A nanobody against a DUF4440 protein from Achromobacter

The target was a DUF4440 domain-containing protein from Achromobacter, possibly represented here by a single domain. Its sequence was: MPDLSSHCQRLALDAHTRIEQWIGTPDAPDSQLADLLENFAPGFSMIAADGQRLSATALPALFASLRGARPGLKIDIDELAVLHADTASVLLSYRERHAWSAGATQRRATVLFTVQAGSQPKWAHLQETWA

The starting nanobody was: QVQLQESGGGLVQAGGSLRLSCAASGSISSIDQLGWYRQAPGKQRELVAVIYRTRINYADSVKGRFTISRDNAKNTVYLQMDSLRPEDTAVYYCNAISEAFGMRAYWGQGTQVTVSS

Co-folded model of the target and the binder:
Amino acid sequence: MPDLSSHCQRLALDAHTRIEQWIGTPDAPDSQLADLLENFAPGFSMIAADGQRLSATALPALFASLRGARPGLKIDIDELAVLHADTASVLLSYRERHAWSAGATQRRATVLFTVQAGSQPKWAHLQETWA
Amino acid sequence: QVQLQESGGGLVQAGGSLRLSCAASGSISSIDQLGWYRQAPGKQRELVAVIYRTRINYADSVKGRFTISRDNAKNTVYLQMDSLRPEDTAVYYCNAISEAFGMRAYWGQGTQVTVSS
């Protein structure tokens, strides 16, 4: 069977592709927002790059506000590493670089995935730092 | 939170000029990206002009005719529109992005610009 670590690495890359499409495409369809939100566990929490805490309940409004807000956004993920894994969880780190028509940013991230038996892994906690 | 209020729209003859203003309820000096978008009837919303920190970019269709600027002391972003054409007719929206709070965007309600031939 595919190991959980490799699966979560692919999910992290796929989620960032979805985020890139959502933020990068003016008038992107609402179905793309719904698909993007399915990546997050109901108890998801986040520490944003400026230190502010966000919860799962804030995500729909947050992402809705970002629709097409950086047209042509490209997100590149590298330095992807497994920091820890067990039968129900994977901790990853990576570098996340953004580029769009007016600028570029870089952050480093640590994400915890958790999985319930028979289900796809979900993002449980994310912490980001400006790099 | 930032609230955005556009003003300066209206009717103008082709070849004329118009200046749009967008007043912010909070300081724009802490906002990472400020911009103008427009949407013509039956068309998708498109980027017109954007300031990201110190970098400025324009849509090809408006380069050389439109100028975006900001005045942090007045908490205002401007769009100077010169040499206006009928195809510039649209609702113009002000936009701000803060990279605080996991990146959040704020949008104005829009102001109508109509360019008569």

The site on the target comprised a helix bearing L62, S65 and L66, the following loop with A69 and R70, a strand and loop running from W100 to G103, and nearby D50, Q52 and W130. Both chains are numbered sequentially, without an antibody numbering scheme. All structures and outcomes described here were predicted by a model, and none was tested by experiment. Each round mutated the incumbent, the best nanobody so far, and was judged against it.

The first round made M103G in CDR3, which was predicted to be neutral. Methionine had rested against target L66 and R70, whereas glycine only grazed the helix, and binder R104 lost its contact with target L62. The long side chain appeared dispensable, but the starting design remained the incumbent.

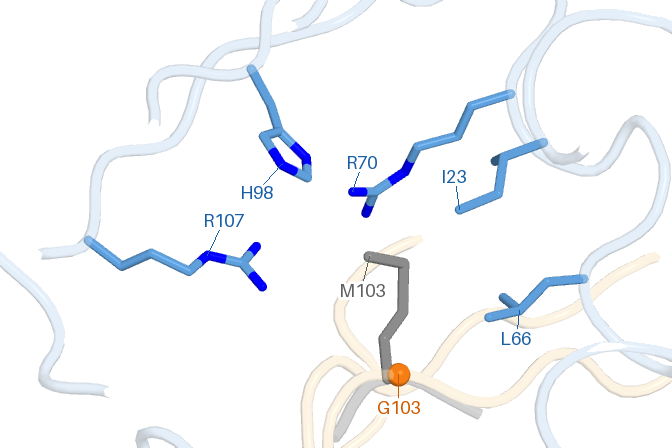
M103G near target I23, L66 and R70, with the old side chain gray, the new one orange and target residues blue. Here and below, any dashes link polar atoms that lie close in one sampled model; the text follows the consensus of the predictions, so the two can differ.

Y52R/F101K, spanning CDR2 and CDR3, came out far behind in the prediction. The tyrosine had lain against target W100, A102 and G103, and the phenylalanine against target Q52; the variant could not be placed reliably. Exchanging two rings for positive charges may have suited a site containing R70 poorly, though neither mutation could be blamed alone.

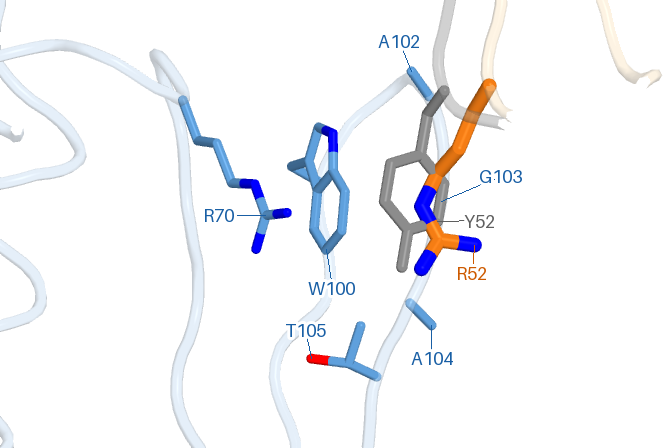
Y52R with target R70, W100, A102 and G103.

A105K, in CDR3, was predicted to be strongly deleterious. Alanine had nestled against target S65 and L66, its backbone hydrogen-bonded to S65. No dependable complex emerged with lysine, suggesting too little room beside the helix for a long, charged side chain.

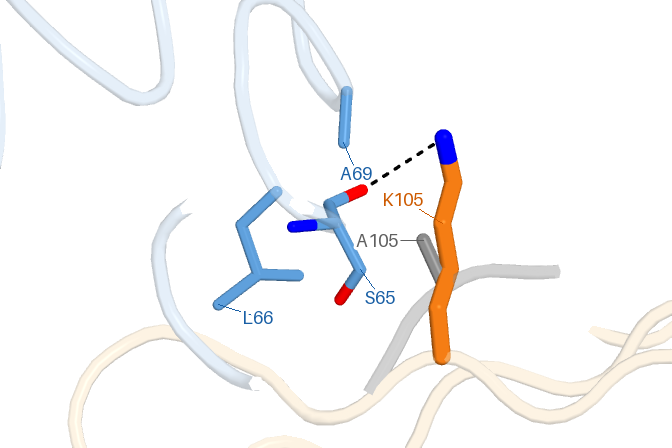
A105K with target S65, L66 and A69.

M103V/R104K ranked worse. Valine touched target W130 instead of L66 and R70, while lysine kept arginine's contact with target L62. Since glycine had been tolerated at binder position 103, lost packing there was an unconvincing explanation; valine's branching or the lysine substitution may have mattered.

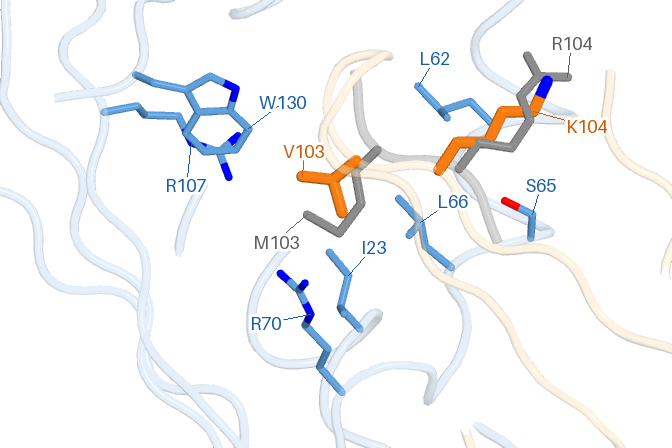
M103V/R104K with target L62, L66, R70 and W130.

The predicted effect of E99Y, in CDR3, was negative. Tyrosine still lay against target W130, but the glutamate's salt bridge to target R70 was gone, as was the hydrogen bond from binder Q33 to that arginine. A neutral ring apparently could not replace the charge pairing.

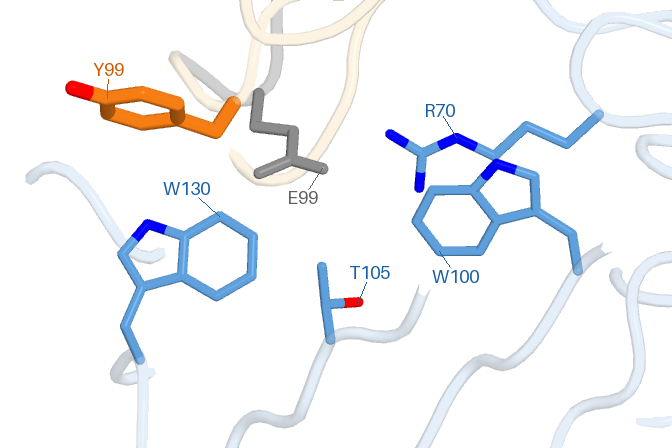
E99Y with target R70, W100 and W130.

V50F, in CDR2, made the nanobody much less likely to bind, by the model. Valine had sat against target A102, and the variant had no well-defined position on the target. The ring was probably too bulky for this close approach to the loop.

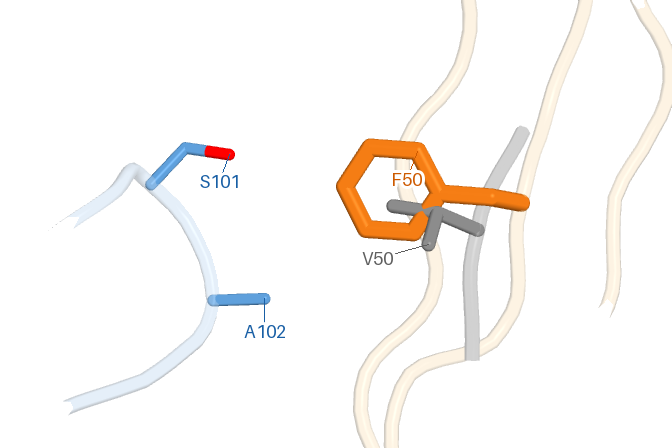
V50F with target S101 and A102.

Y52W left the ranking about level. Tryptophan kept the tyrosine's contacts with target W100, A102 and G103 and extended to A104 and T105. Either flat ring seemed to suit this surface, but wider coverage brought no predicted gain, and tyrosine stayed.

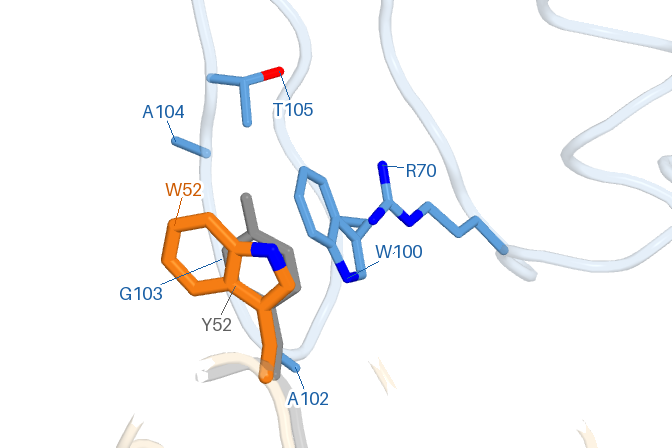
Y52W with target W100, A102, G103, A104 and T105.

Y52L/R104Q ranked far worse. It replaced both the ring against target W100 and the arginine against target L62, and the model settled on no convincing arrangement. The result was consistent with an aromatic preference at binder position 52, without isolating it.

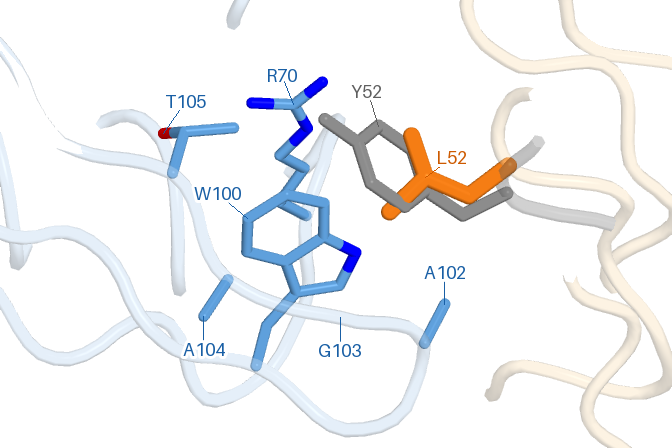
Y52L with target W100, A102 and G103.

N57D, in CDR2, came out ahead in the prediction. Asparagine had only brushed target S101, whereas aspartate formed a hydrogen bond with it. The carboxylate, similar in size but a stronger acceptor, plausibly secured this edge of the interface. This variant became the incumbent.

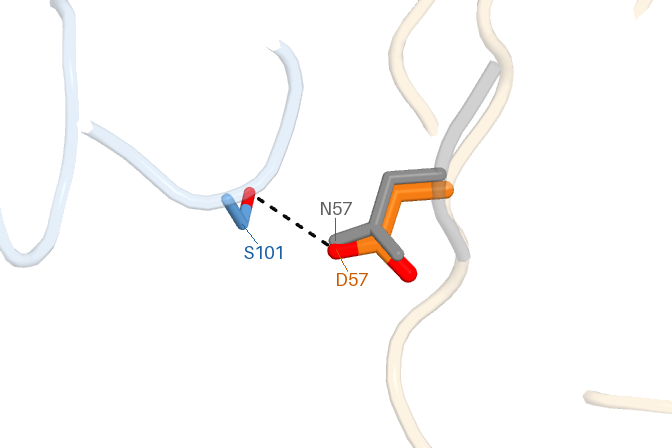
N57D with target S101.

For Q33I, in CDR1, the predicted effect was strongly negative. Glutamine had hydrogen-bonded to target R70 and W100, which isoleucine's hydrocarbon side chain cannot do. The modelled complex became uncertain, suggesting that these target groups needed a polar partner.

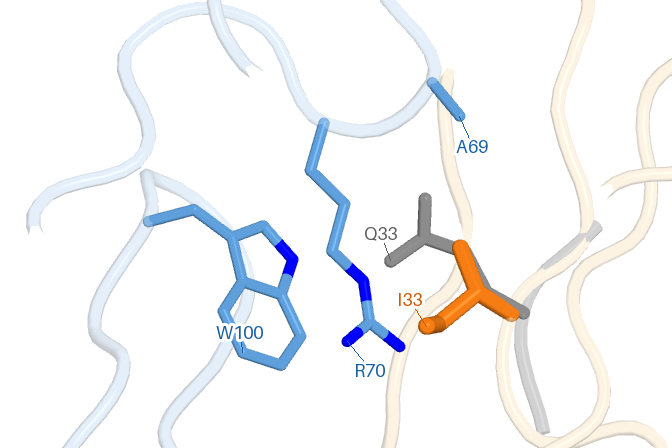
Q33I, laid onto the earlier design's pose, with target A69, R70 and W100.

R104G came out far behind in the prediction. Arginine had leaned on target L62, while glycine made only glancing contact with L62, S65 and L66. The helix probably needed covering by a side chain, although glycine may also have loosened CDR3.

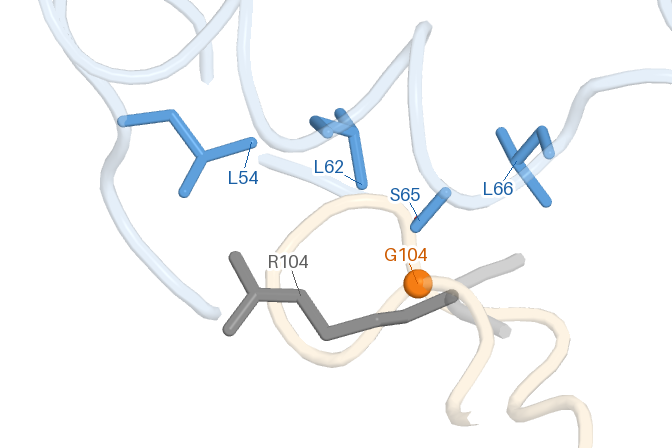
R104G with target L62, S65 and L66.

E99P/A105F was predicted to be strongly deleterious and yielded no trustworthy complex. Proline removed the acid paired with target R70 and restricted the backbone, while phenylalanine put bulk where alanine had met target S65 and L66. Either could have been responsible.

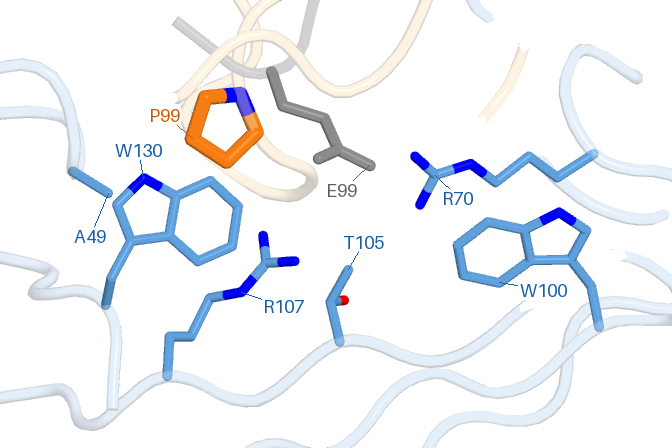
E99P with target R70, W100 and W130.

Q33E/R104Y was more likely to bind, by the model. Glutamate turned the hydrogen bond with target R70 into a salt bridge and kept the one with W100. Tyrosine lay against target S65 as well as L62. Both charge pairing and helix coverage may have helped, but their shares were not separated. The pair was carried forward alongside N57D.

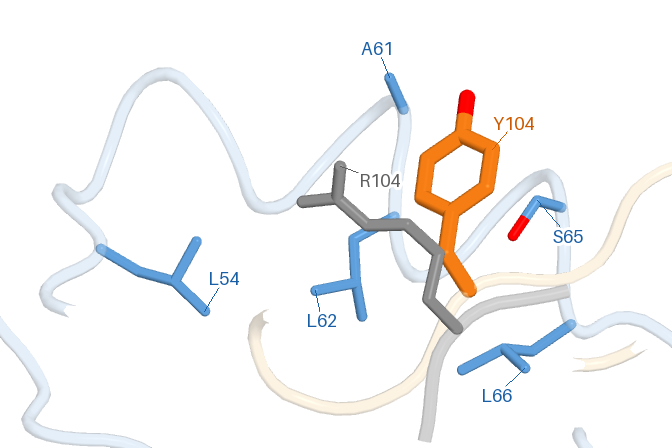
R104Y with target A61, L62, S65 and L66.

F101G, in CDR3, ranked better. Glycine gave up the ring's contact with target Q52 but retained the backbone hydrogen bond to target D50. The contacts alone did not explain the gain; perhaps glycine eased the turn of the loop. The mutation joined the incumbent.

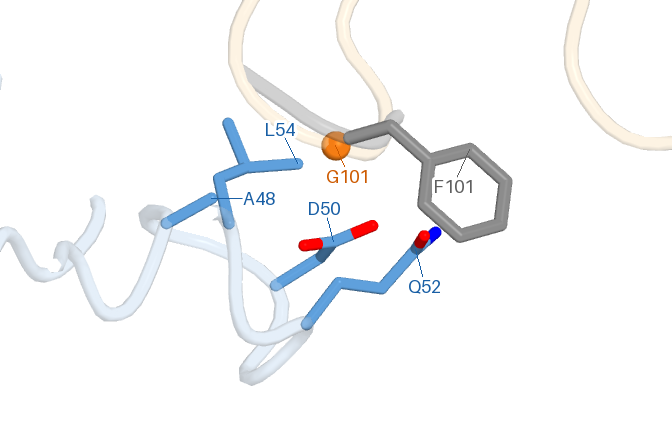
F101G with target D50 and Q52.

T54E/M103G was predicted to be neutral and was not kept. Neither threonine nor glutamate at this CDR2 position made a lasting contact with the target. Glycine gave up methionine's packing against target I23, L66 and R70, and binder E33 no longer packed against target W100, all without evident cost.

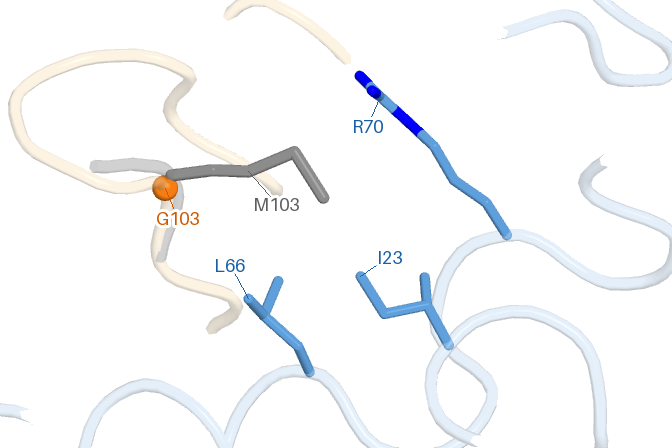
M103G with target I23, L66 and R70.

M103G alone, now on the newer incumbent, again ranked about the same. Glycine merely skimmed target L62 and L66, confirming that the model placed little net value on the methionine's hydrophobic contacts. Methionine was retained.

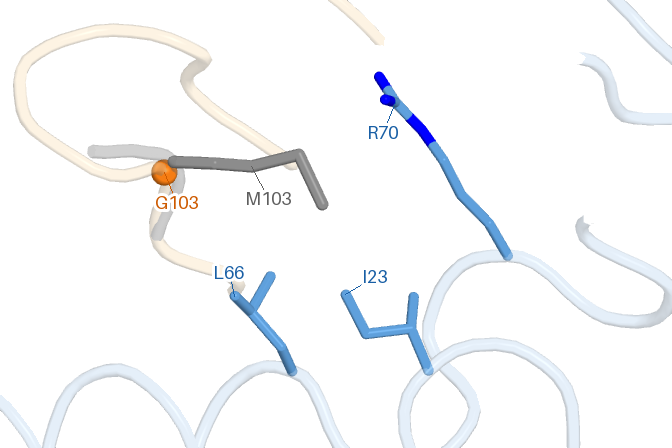
M103G with target I23, L66 and R70.

R55S, in CDR2, had no appreciable predicted effect. Arginine had only grazed target A102, G103 and A104, and serine grazed A102 alone; binder A105 also lost contact with target L66. The position appeared peripheral, and the incumbent stood.

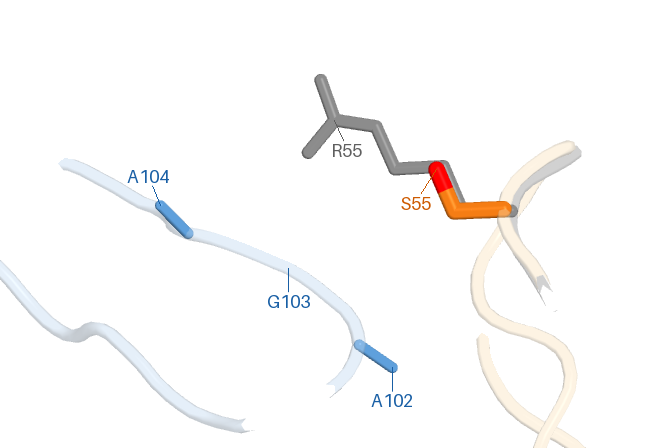
R55S with target A102, G103 and A104.

Y104H came out level in the prediction and was not adopted. Tyrosine had covered target A61, L62 and S65, whereas histidine touched the helix only lightly, and binder E33 lost its packing against target W100. Given the earlier result with glycine, a side chain seemed to matter here, but extensive packing did not.

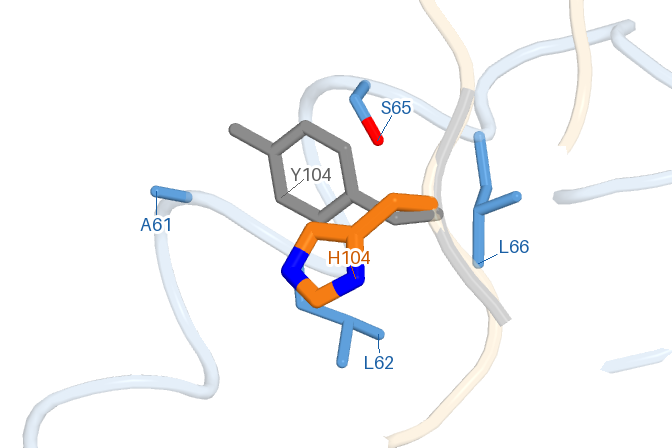
Y104H with target A61, L62, S65 and L66.

The best design overall carried Q33E/N57D/F101G/R104Y. It ranked far better than the starting nanobody and had a confidently predicted interface. Its sequence was: QVQLQESGGGLVQAGGSLRLSCAASGSISSIDELGWYRQAPGKQRELVAVIYRTRIDYADSVKGRFTISRDNAKNTVYLQMDSLRPEDTAVYYCNAISEAGGMYAYWGQGTQVTVSS

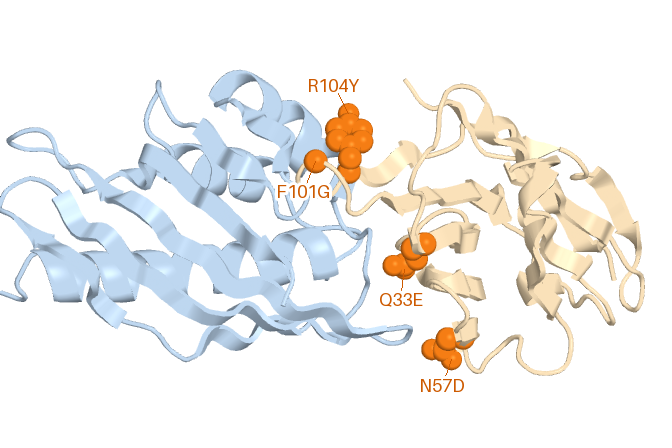
The final complex, with the target pale blue, the binder pale orange and side chains differing from the start as orange spheres.

The predictions favored a binder that met target R70 with acids at positions 33 and 99, the first also hydrogen-bonding to target W100, and that offered target S101 an aspartate at position 57. They favored tyrosine or tryptophan at binder position 52, against the target's W100 to G103 stretch, and tyrosine or histidine at 104, beside the helix. Small side chains suited the close approaches: valine at 50, alanine at 105 and glycine at 101, whose backbone bonded to target D50. Binder framework residues Y37 and W107 hydrogen-bonded to the target backbone but were never varied, while binder positions 54, 55 and 103 tolerated some change. The changes to avoid, by the model, were removing the polar partners of target R70, adding bulk at binder position 50 or 105, and stripping the side chain from 104.